Tuning a minibinder against Hyperthermus butylicus QueE

The starting design was a 108-residue minibinder that laid its first and fourth helices against loops and helices of 7-carboxy-7-deazaguanine synthase (QueE) from Hyperthermus butylicus. All structures and binding effects described here were predicted, not measured.

Target: MSRSARRKTSALNTVLRVVEVFASIQGEGPFTGTYSVFVRLAGCNLRCPFCDTRYAWSLEAGKPLGVEELVEEIARYEPSLVVITGGEPLLQRHPLNSLVEGLESLGLRVQLETNGILPAPARDEQLWRVYHVVSPKDVPVRVPGAKLHPSWVDYARATGRAWFKFLVANEQHVREVAEYVAKLGIPRSRVYIMPLTPEKLDMKELLELHSRIASLAVKWRLNFSPRLHLLVQLP

Starting binder: GSLEELFEEFFEITYEMLEHIYKAMEAAKRGDEETAKKHIEEALKLSEKLLEIARKAGSPELEKLARHLHETIKEMKEAFEKGDFERAIELMWEIIETVFEIIDIIES

Backbone model:
């Protein structure tokens, strides 16, 4: 890196701790199938036993990257969607708002993935205008400490830019989700159920699980989320 | 259990404190010094509650981290008063790192 480039980097005080940046397909939720760039932020406030990105739990897993540098890297992929994920991205909220500002200035569409423990965006945040897929971990999977912040329901009603995605393994789990979302006043049109995939499923088992959960989604009048990237074996 | 309830309360207050830190940073970025000051003062109050809870939980490590949060937030208040936003960013990251240390201790 040239001396001039290093001085520009050191003069930038807005950084994010980033584990990885890569292009793939959004495999889950309302934007399933979209050509996306994923930005995985380091650090999580949960230790979910079913997490498939445990390497992002520690803040030390992330390298500090300047927001302007990161925006330029993302733009070079020419994504249809930028997916900000992690860990839990809202633990880096202030520099995350700066990243969103840079991405929106280029007209890039942004989706955030969050466990919903931290509050929804306020009206004066750049995050207010992006899409959010909120994945509560208190029901049905009952991860300790995983209480959904109530502001997410208000945010979803006010903006129409949040959806709620739940991991389920069976009909009892779906029943629990249905009761939970009804209690919170979350409309069915904003709710996705997604297969809770055990660690080592072969393709036949994975397809059978998808079929069962999709059938339950129809029965319970909820949206279904695949784990499409697993089905098509994409990185 | 009462210890589990103390840790749950500790997390809730830690996240509320962090929300105030972020609101203070956003206010300072736009030049709204009065709002930034109000949120920093709320964050200081919450860090004192964290110290009380750490003591009730009998955790010297959490107590040390809660004290560090309190002192770092005091430095951030001074940085805002001087208009030193670069220093405030450094202190925000120190707060974030301390929050992750707290998470690691309680989740271990």
């Amino acid at each position: 890196m040239s001396r001039s480039a290093r001085r520009k980097t050191s003069a930038l005080n807005t950084v994010l701790r980033v584990v990885e940046v890569f292009a793939s397909i959004q495999g889950e939720g309302p934007f399933t199938g979209t050509y996306s760039v994923f930005v995985r932020l380091a650090g999580c406030n949960l230790r979910c036993p079913f997490c498939d990105t445990r390497y992002a739990w520690s803040l030390e897993a992330g390298k500090p990257l300047g927001v302007e540098e990161l925006v330029e890297e993302i733009a070079r992929y020419e994504p249809s969607l930028v997916v900000i994920t992690g860990g839990e991205p809202l633990l880096q909220r202030h520099p995350l708002n700066s990243l969103v500002e840079g991405l929106e200035s280029l007209g890039l569409r942004v989706q955030l993935e969050t466990n919903g423990i931290l509050p929804a965006p306020a009206r004066d945040e750049q995050l207010w205008r992006v899409y959010h897929v909120v994945s509560p971990k208190d029901v049905p999977v009952r991860v300790p400490g995983a209480k959904l912040h109530p502001s997410w329901v208000d945010y979803a009603r006010a903006t129409g830019r949040a959806w709620f995605k739940f991991l389920v393994a069976n009909e009892q789990h779906v029943r629990e989700v249905a009761e939970y979302v009804a209690k919170l006043g979350i409309p069915r049109s904003r709710v996705y159920i997604m297969p809770l995939t055990p660690e080592k499923l072969d393709m036949k088992e994975l397809l059978e699980l998808h079929s069962r959960i999709a059938s339950l989604a129809v029965k319970w009048r909820l949206n279904f989320s695949p784990r499409l990237h697993l089905l098509v074996q994409l990185p | 259990g009462s210890l589990e309830e103390l840790f749950e309360e500790f997390f809730e207050i830690t996240y509320e404190m962090l929300e105030h830190i972020y609101k203070a940073m956003e206010a300072a970025k736009r030049g709204d010094e009065e709002t930034a000051k109000k949120h920093i003062e709320e964050a200081l109050k919450l860090s004192e509650k964290l110290l009380e809870i750490a003591r009730k939980a009998g955790s010297p490590e959490l107590e040390k981290l809660a004290r560090h949060l309190h002192e770092t937030i005091k430095e951030m208040k001074e940085a805002f008063e001087k208009g030193d936003f670069e220093r405030a960013i450094e202190l925000m990251w120190e707060i974030i790192e301390t929050v992750f240390e707290i998470i690691d201790i309680i989740e271990s």

On helix 1, binder Y15 lay against target N45, I117 and L118, while binder Y22 hydrogen-bonded to the backbone of target L91. On helix 4, binder W93 covered target V15, R17, L59 and Q92, binder F100 rested on target G43, C44, L59 and L91, and binder D104 formed a salt bridge with target R47. Every mutation below was in the binder.

The first mutant combined F11L and E19L on helix 1. F11 had no stable target contact, and E19 touched target P119. Relative to the start, the pair made a far poorer predicted binder. No reliable pose emerged, so contacts could not explain the loss.

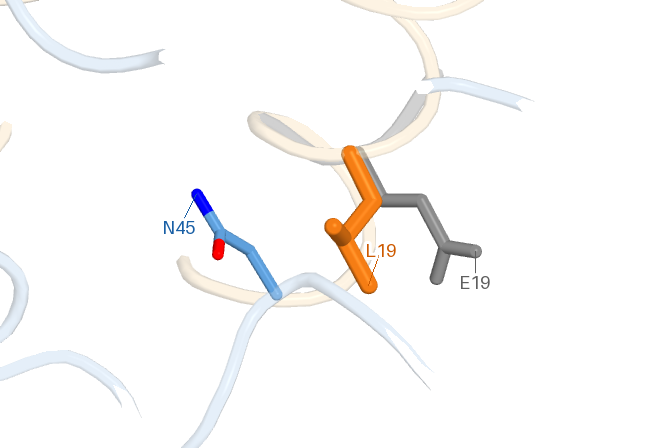
E19L near target N45, with the earlier binder overlaid on the new pose, the old side chain gray, the new one orange and the target blue. The close-ups each come from a single predicted structure, whose polar contacts are dashed; the discussion ignores those that don't recur across predictions.

The next mutant paired F11L with E19Y, offering an aromatic ring in place of the glutamate beside target P119. These substitutions sharply reduced predicted affinity. The binder's placement was again uncertain, and neither mutation could be blamed alone.

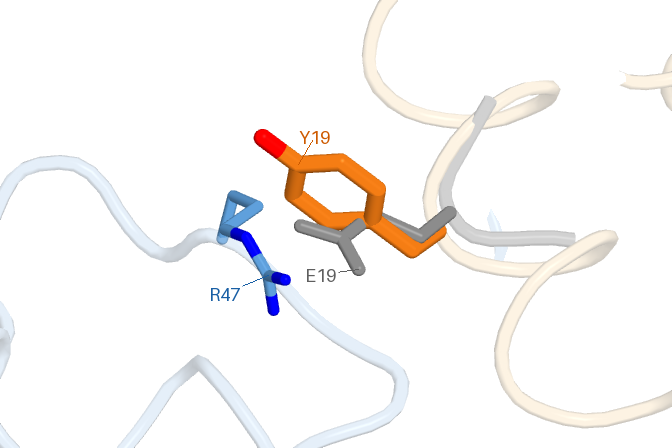
E19Y and target R47, with the earlier binder overlaid on the new pose.

E8D, F11L and E16D shrank three helix 1 side chains, none in steady contact with the target. If tested, this mutant was expected to come out ahead of the start, and it became the running best. The new residues also lacked stable contacts, leaving the gain unexplained.

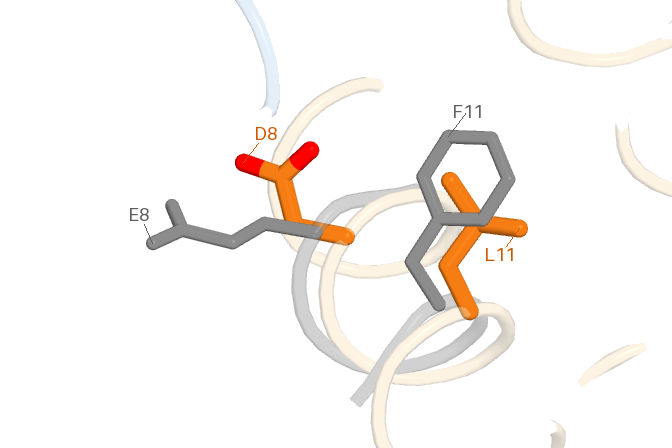
E8D and F11L, with no target residue near enough to draw.

D8E and D16E restored both glutamates, while D104W replaced the helix 4 partner of target R47. In the model, the trio appeared to leave the binder far worse at binding. It found no dependable pose. Trading a small, complementary charge for a bulky neutral ring plausibly contributed.

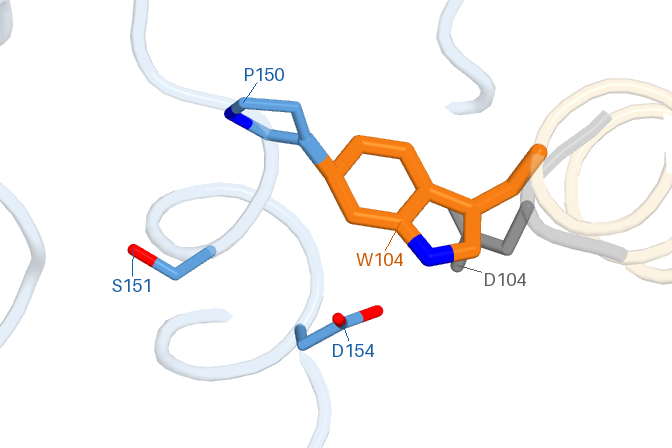
D104W and target P150, S151 and D154, with the earlier binder overlaid.

The same reversions, D8E and D16E, accompanied W93F, whose tryptophan lay on target V15, R17 and Q92. With these changes, the modelled complex weakened greatly. Its geometry was unresolved, but the smaller phenylalanine may have covered that patch too poorly.

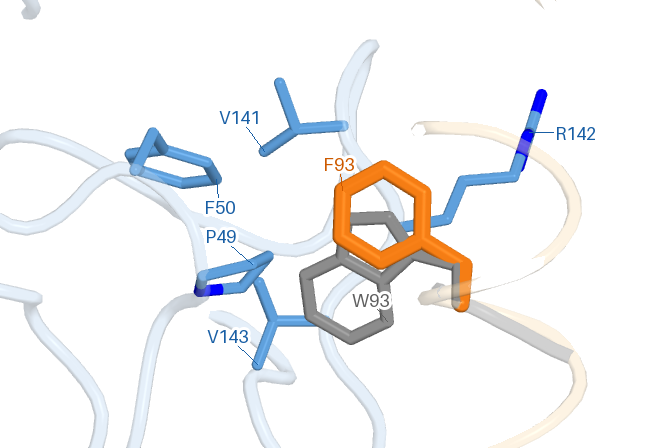
W93F and target P49, F50, V141, R142 and V143, with the earlier binder overlaid.

E19W came next, with D8E and D16E. In the running best, E19 touched target P119 and formed a salt bridge with target R93. Against that design, the mutant was a much poorer predicted binder. No trustworthy pose remained, so lost charge pairing and excess bulk were only possible causes.

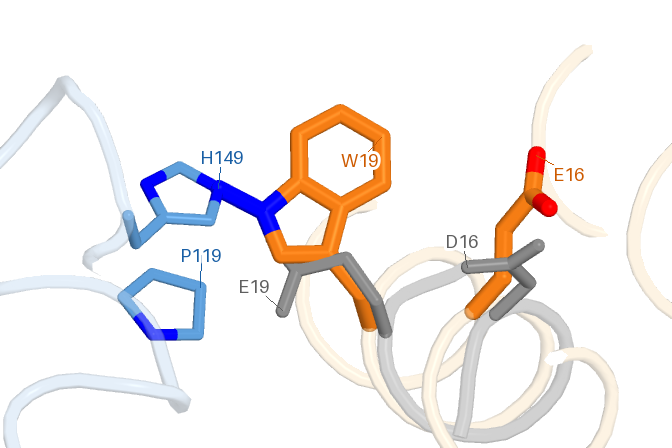
E19W and D16E with target P119 and H149, the earlier binder overlaid.

I96L, again with D8E and D16E, altered a helix 4 residue that only grazed target L91. The substitutions reduced predicted affinity. L96 settled against target L91, but binder M92 lost contact with target P95. Leucine's different branching may have improved one contact at a neighbour's expense.

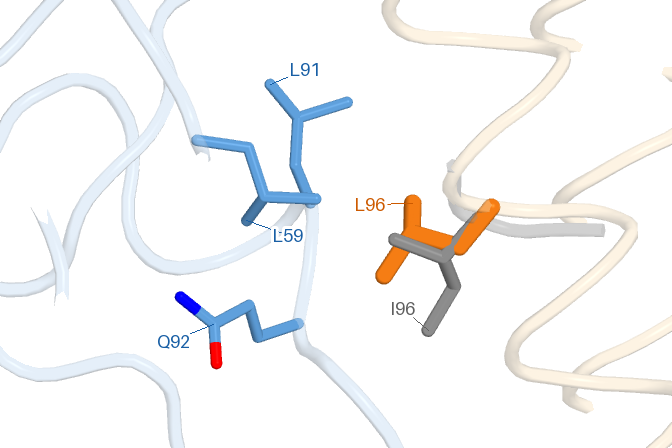
I96L beside target L59, L91 and Q92.

Another mutant joined D8E and D16E to I89Y, on helix 4, where isoleucine touched target N13. It was expected to test about level with the running best and was not kept. Y89 lay against target T14 and H94 and hydrogen-bonded to the backbone of target V15, apparently exchanging contacts for little net benefit.

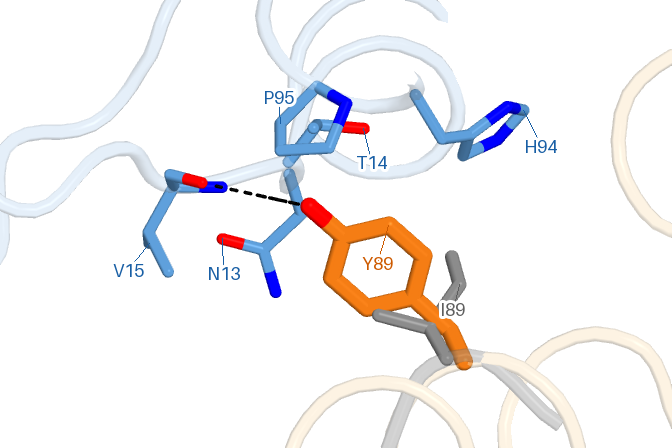
I89Y among target N13, T14, V15, H94 and P95.

D8E and D16E were then combined with E107N, near the end of helix 4, where glutamate brushed target N45, R47, P144 and G145. In the model, this left the binder slightly better at binding, and all three mutations entered the running best. N107 packed against target R47. The shorter, neutral amide may have fitted more snugly, although it was not tried alone.

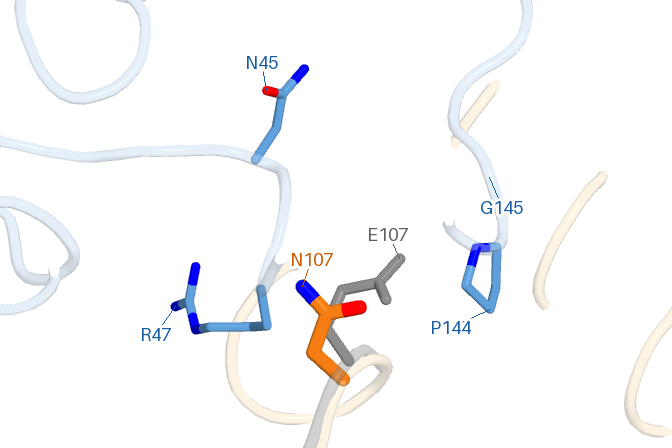
E107N near target N45, R47, P144 and G145.

F100W enlarged the ring resting on target G43, C44, L59 and L91, while N107E restored the glutamate beside target R47. Owing to the pair, the predicted complex weakened severely. No convincing pose was found; tryptophan may have been too large for the phenylalanine's site.

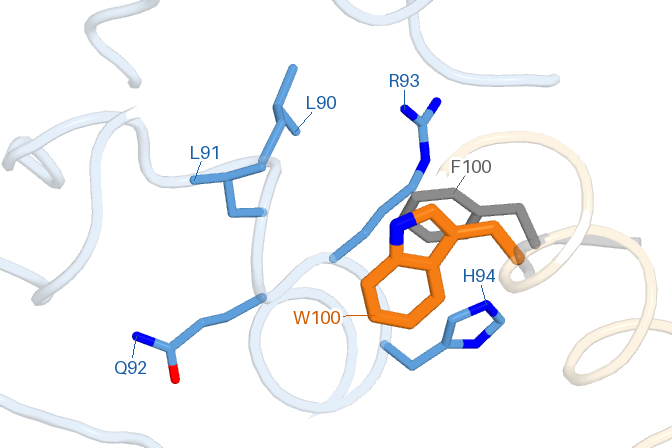
F100W and target L90, L91, Q92, R93 and H94, with the earlier binder overlaid.

L11Q, E19Y, E26Q and F100L were tried together. L11 had no steady partner, E19 engaged target R93 and P119, E26 on helix 1 hydrogen-bonded to target H94, and F100 occupied the patch around target L59. Relative to the running best, this was a roughly equivalent predicted binder, and it was set aside.

The pose shifted. Q11 hydrogen-bonded to the backbone of target G145, Y19 lay on target R93 and P119, and Q26 hydrogen-bonded to target D124, while L100 only skimmed its patch. Among other changes, binder E12 gained a salt bridge to target K147, and binder K29 lost one to target E101. New polar contacts perhaps offset looser packing.

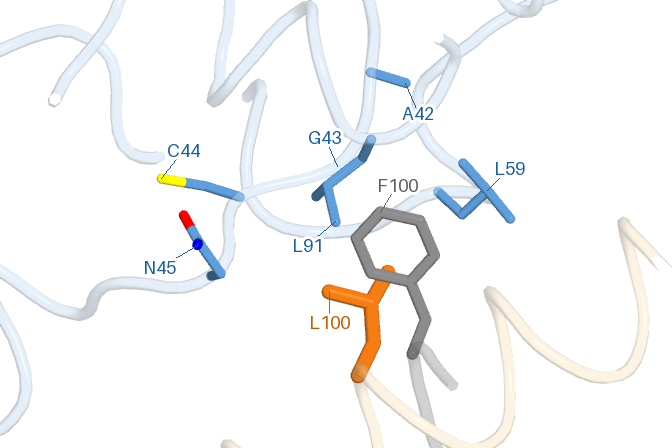
F100L among target A42, G43, C44, N45, L59 and L91.

D104E and N107E lengthened two side chains that met target R47, the first through a salt bridge and the second through packing. The substitutions slightly reduced computed affinity. E104 kept the bridge, but E107 made only glancing contact with target N45, R47 and P144, suggesting that shorter residues suited this corner.

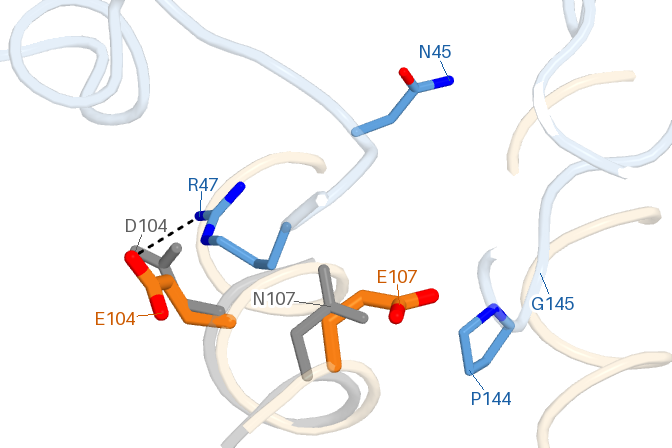
N107E and D104E near target N45, R47, P144 and G145.

E26L replaced the hydrogen-bond partner of target H94, alongside N107E next to target R47. If tested, this mutant was expected to fall far behind the running best. L26 lay against target D124 and E125, and E107 still touched target R47. The pose moved, with binder W93 gaining target P95 and binder F100 losing target C44. A nonpolar residue beside two acids, with no new charge partner for them, may have been a poor trade.

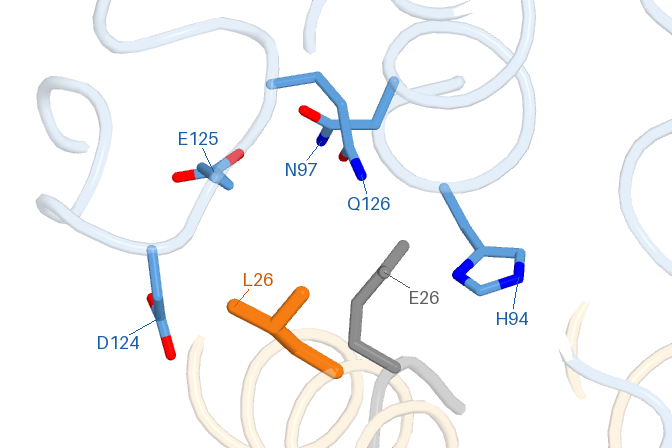
E26L near target H94, N97, D124, E125 and Q126.

Another mutant combined E19Y, K23R, E26L and E101R. E19 had engaged target R93 and P119, and E26 target H94; binder K23 on helix 1 and binder E101 on helix 4 had no lasting contacts. In the model, the set appeared to leave the binder slightly better at binding, and it became the running best.

Y19 rested on target R93 and P119, and L26 on target D124. Binder R23 formed a salt bridge with that aspartate, and binder R30 gained a hydrogen bond to its backbone. Binder R101 found no steady partner, and binder M92 lost target P95. Better pairing around target D124 may explain why Y19 and L26 were tolerated here, though no single mutation could be credited.

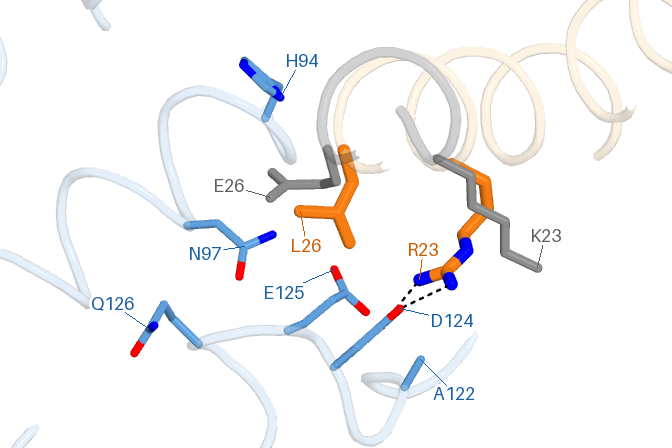
E26L and K23R near target H94, N97, A122, D124, E125 and Q126.

That mutant was the best overall, carrying F11L, E19Y, K23R, E26L, E101R and E107N. It was predicted to bind far better than the start, with a confidently modelled interface.

Final binder: GSLEELFEEFLEITYEMLYHIYRAMLAAKRGDEETAKKHIEEALKLSEKLLEIARKAGSPELEKLARHLHETIKEMKEAFEKGDFERAIELMWEIIETVFRIIDIINS

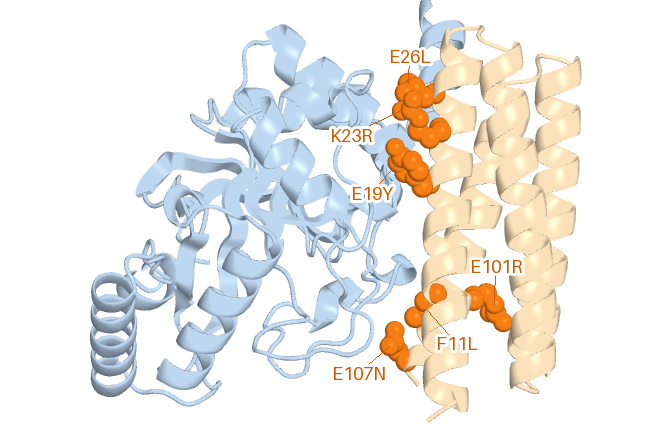
The final complex, with the target pale blue, the binder pale orange and side chains that differ from the start as orange spheres.

For this target, the predictions favored an aromatic interface with well-placed charges. On binder helix 4, that meant tryptophan at 93 against target V15, R17 and Q92, phenylalanine at 100 against target G43, C44, L59 and L91, and short polar residues, D104 and N107, beside target R47. On helix 1, binder Y15 and Y22 supplied packing and a backbone hydrogen bond, though neither was varied, and arginines at 23 and 30 complemented target D124.

The predictions disfavored mutants carrying tryptophan at binder positions 19, 100 or 104, phenylalanine at 93, or leucine at 19 or 96, although each came with other mutations. Binder Y19 and L26 appeared in both very poor mutants and the best one, so they were favored only in suitable company, here including an added arginine facing target D124.